A helical minibinder for a Chitinophaga protein-disulfide isomerase

The binder covers a mostly helical surface on a CxxC-containing protein-disulfide isomerase from Chitinophaga. Leucine, proline, methionine and phenylalanine give this surface its nonpolar character, while charged residues lie on the helices and an adjoining loop.

The target sequence is: MEAHTEVKNSTALEVVCYTDPLCCWSWAFEPVLRQLKEEYHVSIRYCMGGMLSSWKHYHDALQAVSRPLQMGPVWMQARQMTGAVIDDKIWFRDPPASSYPACVAVKTAGLQSPEMEEKYLYLLWEAVMVKGKNIAKKEVLLDLAAALETGLPGSFSADSFDIQLGCKATVDAFRSDLQEVSYRRIERFPSLLLTARRTGQALLLTGNRPIDEVMKGMEKVLNS

The starting binder, 64 residues long, is: MLTEEEKNKGRWELYLEYNKDLAALSAIKEALKEFGASKEAVEKVEKMIDELIEKLKKKLKAIE

The predicted pose of the binder on its target:
Amino acid sequence: MEAHTEVKNSTALEVVCYTDPLCCWSWAFEPVLRQLKEEYHVSIRYCMGGMLSSWKHYHDALQAVSRPLQMGPVWMQARQMTGAVIDDKIWFRDPPASSYPACVAVKTAGLQSPEMEEKYLYLLWEAVMVKGKNIAKKEVLLDLAAALETGLPGSFSADSFDIQLGCKATVDAFRSDLQEVSYRRIERFPSLLLTARRTGQALLLTGNRPIDEVMKGMEKVLNS
Amino acid sequence: MLTEEEKNKGRWELYLEYNKDLAALSAIKEALKEFGASKEAVEKVEKMIDELIEKLKKKLKAIE
């Protein structure tokens, strides 16, 4: 019982989630992220991974993916293994050409607040994984911003989002995220970097992990 | 009339059927690039991959 009180203090622990709007494993991990936020009051910073810059140079040797259609079986496997709601049909109906526009959109929502950044990222995952919406398209990104404003009036401005989307600040924020991914040698999404603020002790947890493993990692880092 | 589960199974079987050939072509392409093969040779393998993808796409849409 009392052990969870220590991990609920966001000032003791820095948590960074390395993720991407087109990453089905990150979407499958979202219930764990939500539980960390809502039940354990952990503050999470989201770092955009830029998983898919373009199909021209994309190659995943482990999954042998080089064409959009080949993401279909990857997404079906993730659905089967995790039980998450994931619909692979977008990969032959309207395949996203890049995750970069959506990554910039996440950073754009982040200009308004970290809370809006996180909520916008959730809308992106849901739109592409569940609703078959192509989040590489600007009209889809703007529709999601309008939906976020409707759900949280006074907390988010869709007009500001539209004006700011792709401005220097948002591109620089995404470039900074890409530099962090490279510097930290993040090779798999999702990944959580847990850092104790007092000691600087850090632990990187890779992949879709159950909440118990994440909590054990937090305890380890805080007690080291 | 196929249920959603039967359609999902059909798509999975098609993905598995085509994945063997696509993986082999991808490995050939990478080997060609590693050994410095001509741009034309690499492009021929790329075209073979594209043709299989188009064939798979048509079959997937037919189930839908």

The binder's first helix meets the target around Pro73, Met76 and Asp88, and its second runs past target Arg67, Leu69 and Phe92. Each new design is made from, and compared with, the best design so far. All structures and changes in binding are computed, not measured.

The first design changes binder Ile53 to Val in the second helix, where isoleucine rests against target Arg67, Leu69 and Gln70. The mutation is expected to reduce affinity and is dropped. Valine keeps only the Leu69 contact, suggesting that the extra carbon of isoleucine is needed to span this patch.

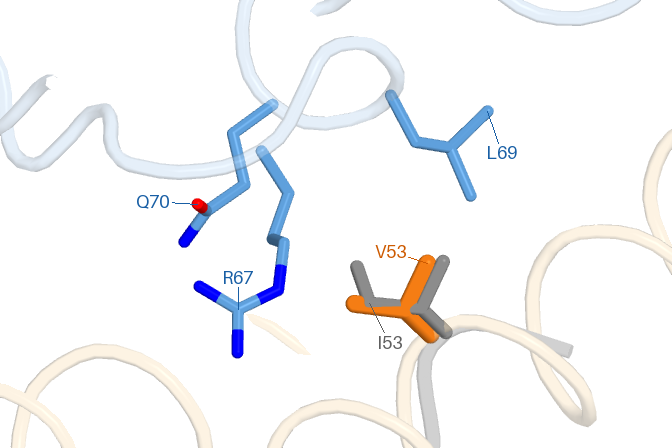
Binder Ile53 to Val is shown with the old side chain in gray, the new one in orange, and target Arg67, Leu69 and Gln70 in blue. In every panel, a dashed line is a polar contact in that particular model; a bond that most other predictions lack is treated as absent in the text.

In the binder's first helix, Asn8 to Ala shortens a residue that lies against target Met76. Predicted affinity is about the same, and Asn8 stays. Alanine only grazes target Met76 and Arg79, so the asparagine contact probably contributes little.

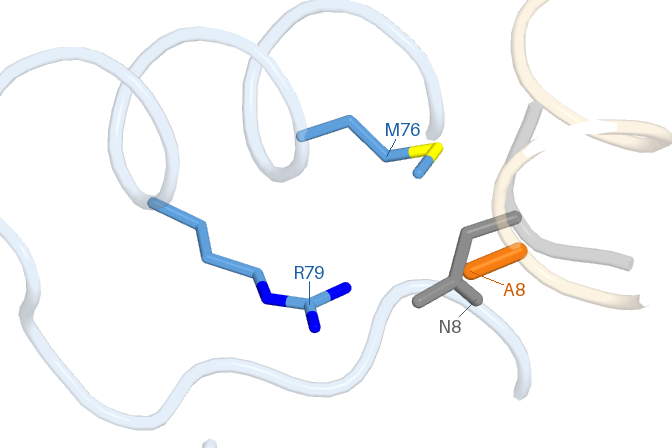
Binder Asn8 to Ala is shown beside target Met76 and Arg79.

Leu22 to Ile alters a first-helix residue in marginal contact with target Gln70. Affinity is expected to fall, so leucine is retained. Isoleucine makes the same faint contact, but binder Tyr15 loses its hydrogen bond to target Asp88. Branching nearer the backbone may shift how the helix sits.

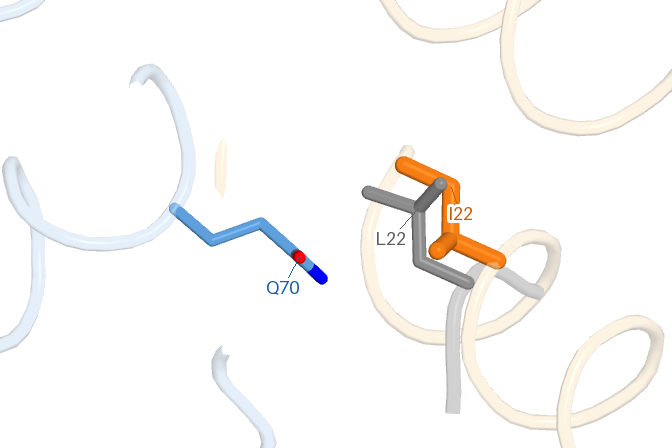
Binder Leu22 to Ile appears with target Gln70.

The next design combines Glu46 to Asp with Ile49 to Asn in the second helix. Both original residues hold target Arg67, the glutamate through a salt bridge and a backbone hydrogen bond, the isoleucine through packing. The pair is expected to reduce affinity and is discarded. Asp46 has no stable contact, and Asn49 scarcely reaches the arginine. Binder Ile53 and Leu60 lose contacts, while Tyr18 and Leu22 settle against target Leu69 and Gln70, respectively. A looser hold on Arg67 is a plausible cause, though neither mutation can be singled out.

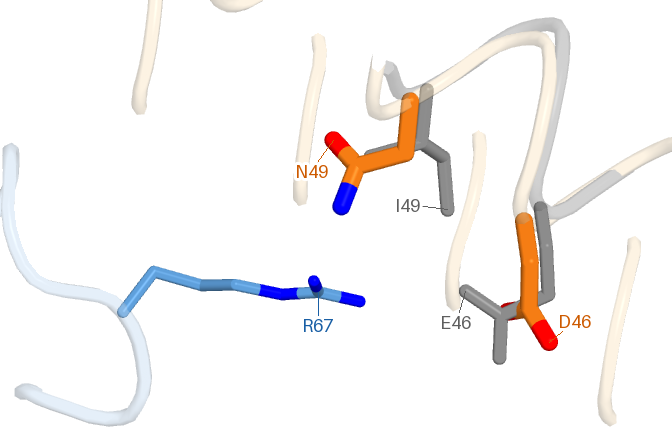
Binder Glu46 to Asp and Ile49 to Asn are shown near target Arg67, with the old binder overlaid on the new pose.

Asn8 to Glu and Arg11 to Lys come together in the first helix. Asn8 touches target Met76, while Arg11 forms a salt bridge with target Asp88 and lies along Lys89 and Phe92. Reduced affinity is predicted, and neither is kept. Lys11 preserves the bridge but trades the Lys89 and Phe92 contacts for Met76. Glu8 pairs with target Arg79 yet sits near the similarly charged Asp88, which loses its bond to binder Tyr15. These costs seem to outweigh added packing by binder Trp12 and Glu64.

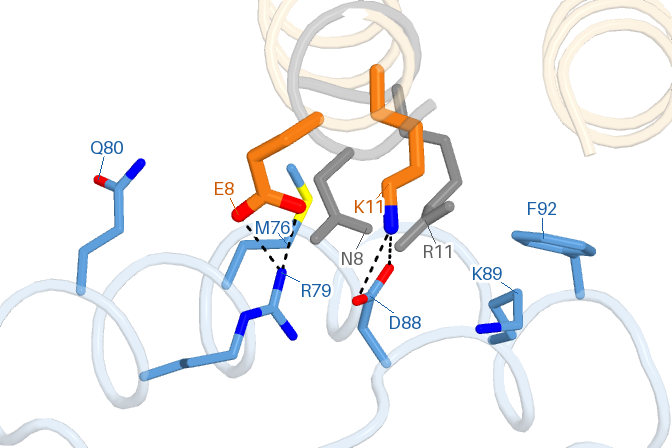
Binder Asn8 to Glu and Arg11 to Lys appear among target Met76, Arg79, Asp88, Lys89 and Phe92.

Ser26 to Thr adds a methyl group to a first-helix residue that brushes target His59. No appreciable change in affinity is expected, and serine remains. Threonine touches the histidine just as lightly, consistent with a peripheral position.

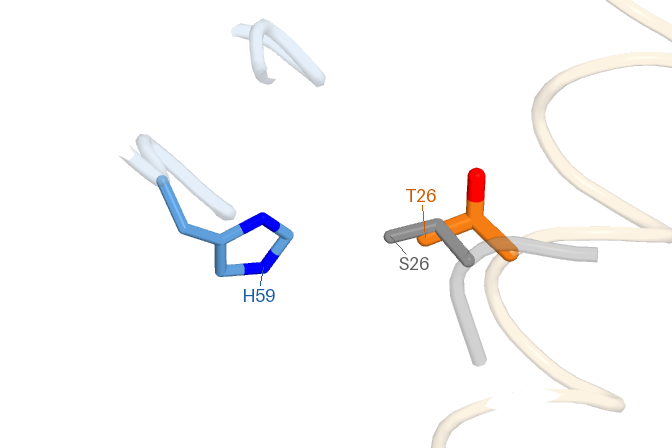
Binder Ser26 to Thr is shown with target His59.

Another design pairs Arg11 to His with Ser26 to Leu, replacing the binder's salt-bridge partner for target Asp88 and its light contact with target His59. It is expected to reduce affinity and is set aside. The binder cannot be placed reliably, so its new contacts are unknown. A shorter, mostly neutral histidine would plausibly be a poor substitute for arginine, but the leucine may also contribute.

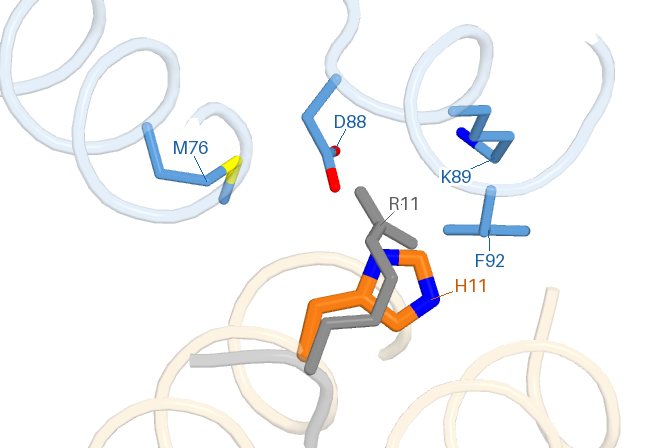
Binder Arg11 to His is shown with target Met76, Asp88, Lys89 and Phe92.

Glu64 to Trp changes the binder's last residue, which lies in a loop against target Phe92 and Arg93 and forms a salt bridge with the latter. Predicted affinity holds roughly level, and glutamate stays. Tryptophan still meets Phe92 and makes a backbone hydrogen bond with Arg93, which may compensate for the lost charge pair.

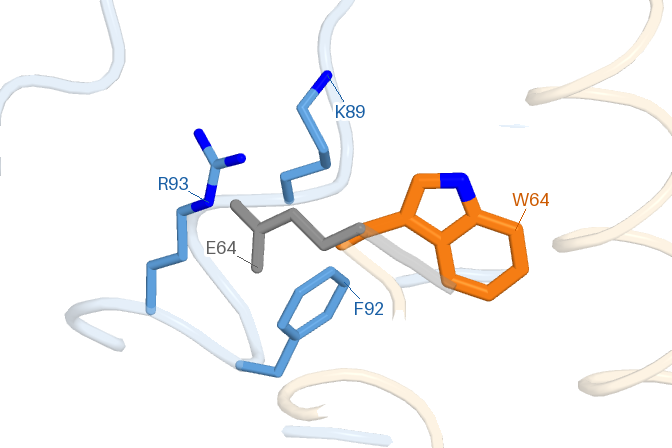
Binder Glu64 to Trp appears beside target Lys89, Phe92 and Arg93.

Leu60 to Ile reshapes a second-helix side chain that touches target Leu69 and Phe92. This mutation is expected to enhance affinity and gives the best design so far. Isoleucine keeps both partners. Elsewhere, binder Glu4 gains a salt bridge to target Lys89, while binder Lys61 and Glu64 lose packing against Phe92 and Arg93, respectively. The benefit may come from a small resettling of the binder.

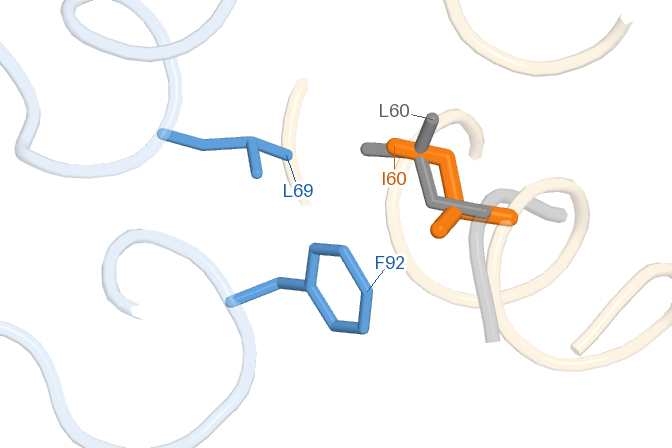
Binder Leu60 to Ile is shown with target Leu69 and Phe92.

With Ile60 in place, Leu22 to Val is combined with Lys57 to Ala. Leu22 skims target Gln70, and Lys57, in the second helix, leans on target Leu69. The design is expected to leave affinity about unchanged and is not adopted. Val22 lightly meets target Ala64 and Gln70, and Ala57 hardly reaches Leu69. Unless the mutations offset each other, the lysine contact seems dispensable.

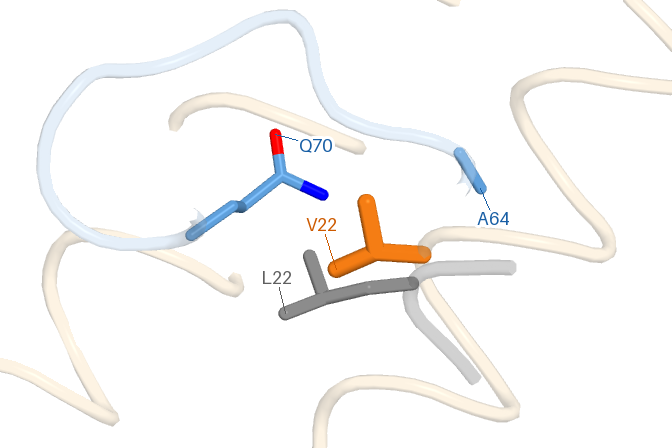
Binder Leu22 to Val appears with target Ala64 and Gln70.

Arg11 to Tyr and Glu64 to Tyr replace the binder residues that form salt bridges with target Asp88 and Arg93. A large reduction in affinity is expected, and both are rejected. Tyr11 touches target Met76 and hydrogen-bonds to Asp88, while Tyr64 lies against target Lys89 and Phe92. Binder Tyr15 loses its hold on target Gly72, Met76 and Asp88. The new aromatic contacts apparently cannot repay the loss of the charge pairs and the disturbance of Tyr15.

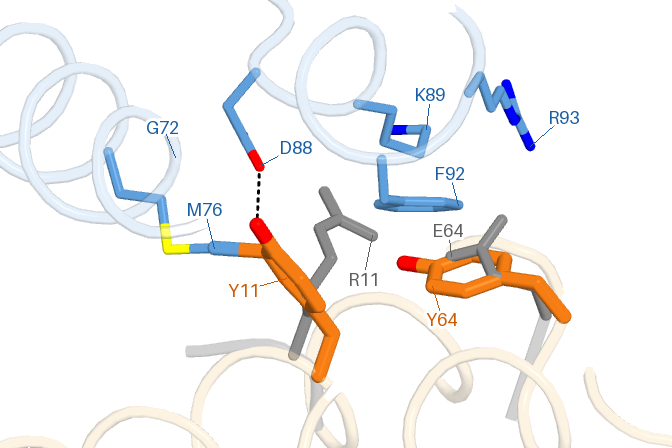
Binder Arg11 to Tyr and Glu64 to Tyr are shown among target Gly72, Met76, Asp88, Lys89, Phe92 and Arg93.

Glu64 to Arg reverses the binder's side-chain charge beside target Phe92 and Arg93. The reversal is expected to reduce affinity and is not kept. Arg64 finds no lasting contact, probably because target Arg93 repels it.

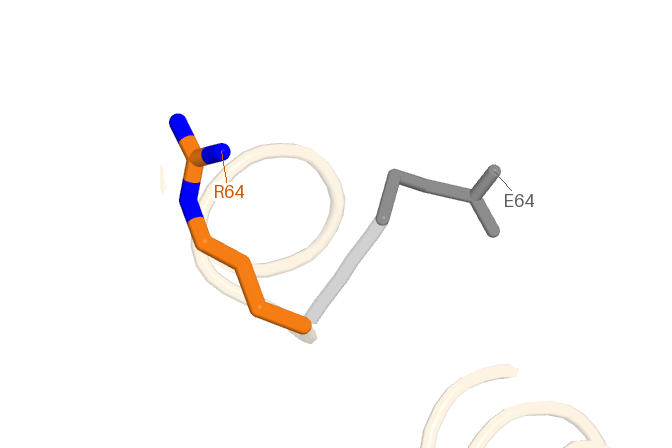
Binder Glu64 to Arg is shown with the old binder overlaid on the new pose and no target residue near enough to draw.

Lys57 to Tyr puts an aromatic ring where the binder's lysine rests on target Leu69. It is expected to enhance affinity greatly, and joins Ile60 in the best design so far. Tyr57 lies against target Phe92 instead. Ring-to-ring packing probably buries this phenylalanine more fully, adding to the cover from binder Arg11, Ile60 and Glu64.

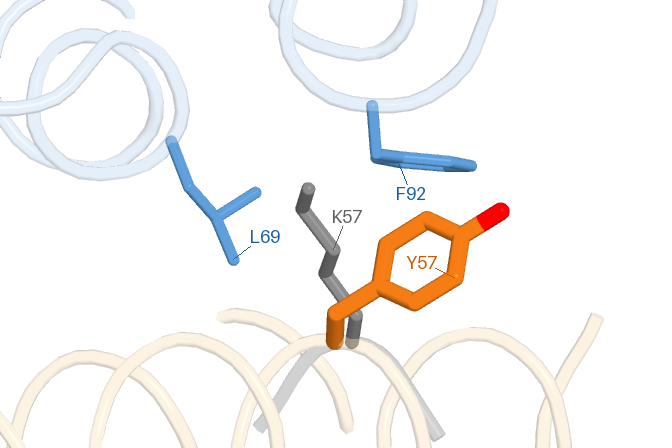
Binder Lys57 to Tyr appears with target Leu69 and Phe92.

Asn19 to Gly and Ser26 to Ala trim the first helix, where Asn19 has no persistent target contact and Ser26 grazes target His59 and Ala64. Enhanced affinity is predicted, and both mutations are carried forward. Gly19 likewise has no stable partner, and Ala26 only brushes target Ala64. The contacts do not explain the gain or show which mutation supplies it.

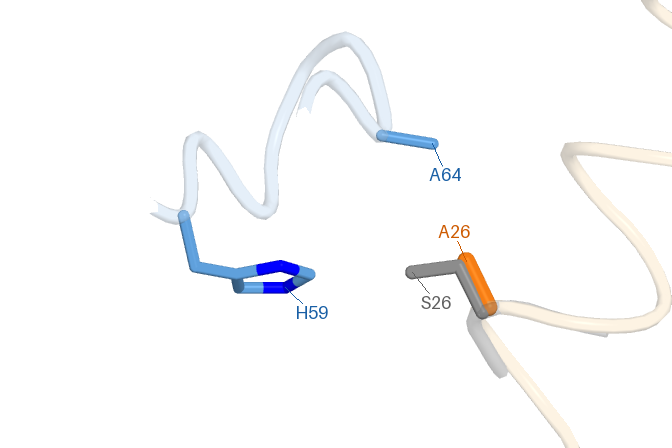
Binder Ser26 to Ala is shown near target His59 and Ala64.

Ala23 to Lys and Ile49 to Thr alter a first-helix residue just within reach of target Ala64 and a second-helix residue against target Arg67. Expected affinity is much the same, so neither is retained. Lys23 meets Ala64 more fully, Thr49 maintains the arginine contact, and binder Lys29 no longer sits near the positive charge of Arg67. These shifts may be minor or may cancel.

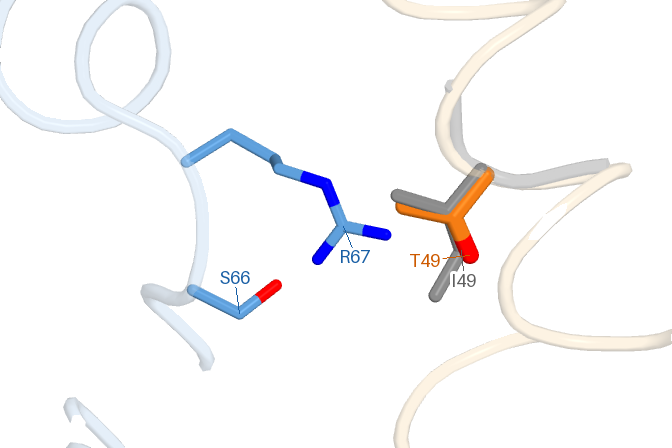
Binder Ile49 to Thr appears beside target Ser66 and Arg67.

Glu64 to Phe replaces the terminal glutamate that touches target Phe92 and pairs with Arg93. Affinity is expected to drop, and glutamate is kept. The ring contacts target Lys89 and Phe92 but has no link to Arg93. Since tryptophan kept a backbone hydrogen bond there and was tolerated in an earlier design, a polar link to Arg93 may matter more than aromatic bulk.

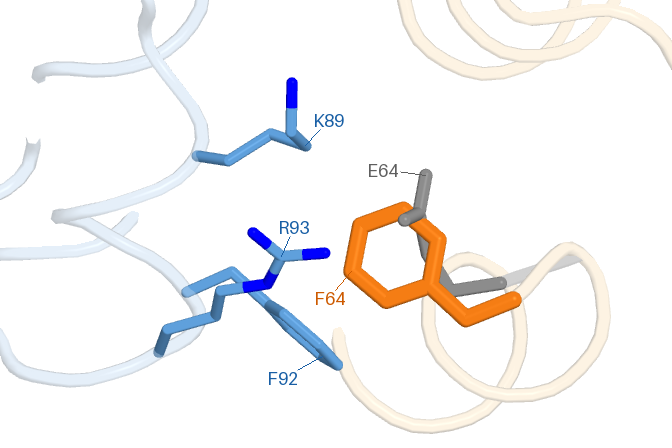
Binder Glu64 to Phe is shown with target Lys89, Phe92 and Arg93.

Leu22 to Tyr enlarges the binder residue that skims target Gln70, while Glu64 to Asp shortens the one beside target Phe92 and Arg93. Together they are expected to reduce affinity sharply and are dropped. Asp64 preserves the packing and salt bridge. Tyr22 presses on target Ala64, and binder Ile49 loses contact with target Arg67. The bulky tyrosine may push the binder off this target loop, although its effect is not isolated.

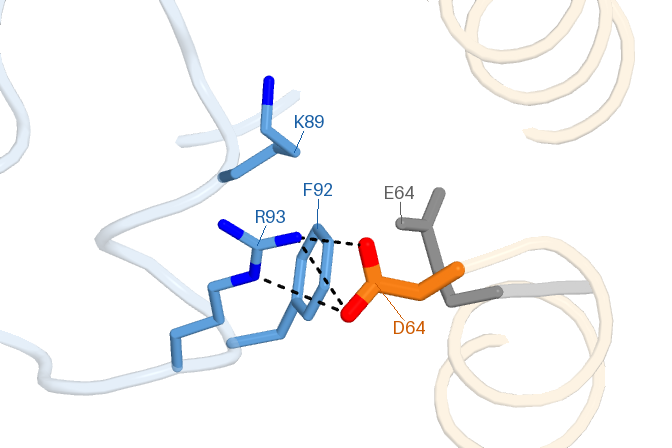
Binder Glu64 to Asp appears with target Lys89, Phe92 and Arg93.

Tyr15 to Gln replaces a first-helix ring that covers target Gly72, Pro73 and Met76 and hydrogen-bonds to Asp88. The prediction is a large reduction in affinity, so tyrosine stays. Glutamine touches Pro73 and bonds to the backbone of target Leu69, but gives up the other contacts, and binder Trp12 parts from target Gln80. Tyrosine probably suits this site because it combines a broad nonpolar face with a hydroxyl that reaches Asp88.

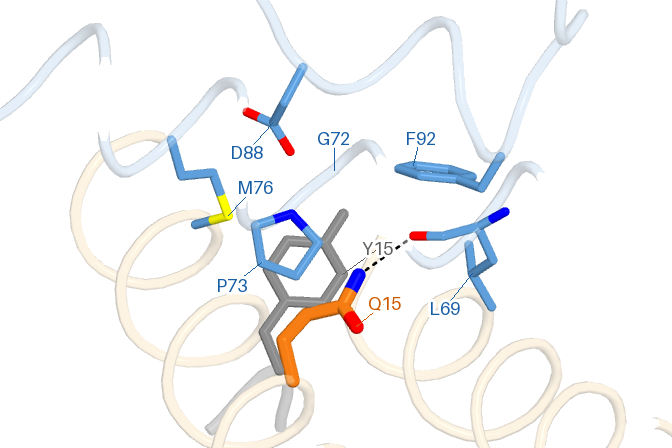
Binder Tyr15 to Gln is shown among target Leu69, Gly72, Pro73, Met76 and Asp88.

The best design overall carries Asn19 to Gly, Ser26 to Ala, Lys57 to Tyr and Leu60 to Ile. Together these are expected to enhance affinity greatly over the start, and the interface is modelled with confidence.

Its sequence is: MLTEEEKNKGRWELYLEYGKDLAALAAIKEALKEFGASKEAVEKVEKMIDELIEKLYKKIKAIE

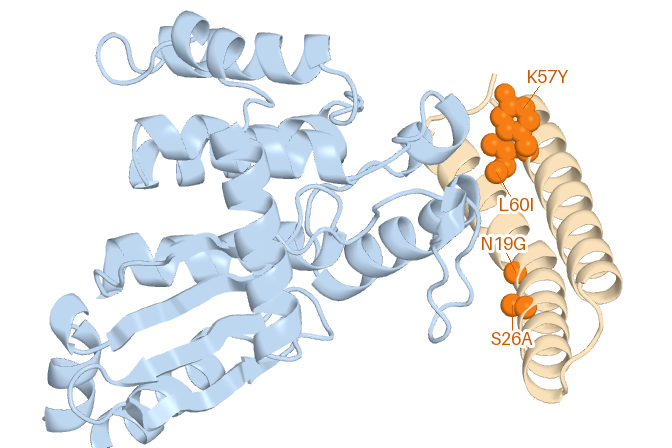
The final complex is shown with the target in pale blue, the binder in pale orange and the side chains that differ from the start as orange spheres.

On the binder's first helix, the predictions favor Tyr15 and Arg11 engaging target Asp88, with the rings of Tyr15 and the untested Trp12 covering target Pro73 and Met76. On the second, they favor aromatic Tyr57 against target Phe92 and isoleucines at 53 and 60 against target Leu69. Acidic Glu46 and Asp50 hold target Arg67, though neither is tested alone, helped by isoleucine or possibly threonine at binder position 49. Small residues at binder positions 19 and 26 are favored as a pair, and position 64 appears best served by a residue such as glutamate that keeps a polar link to target Arg93. The predictions argue against shortening binder Ile53, removing the Tyr15 ring, or placing isoleucine at 22 or arginine or phenylalanine at 64. Replacing binder Arg11 and putting tyrosine at 22 also look unfavorable, although that evidence comes only from combined mutations.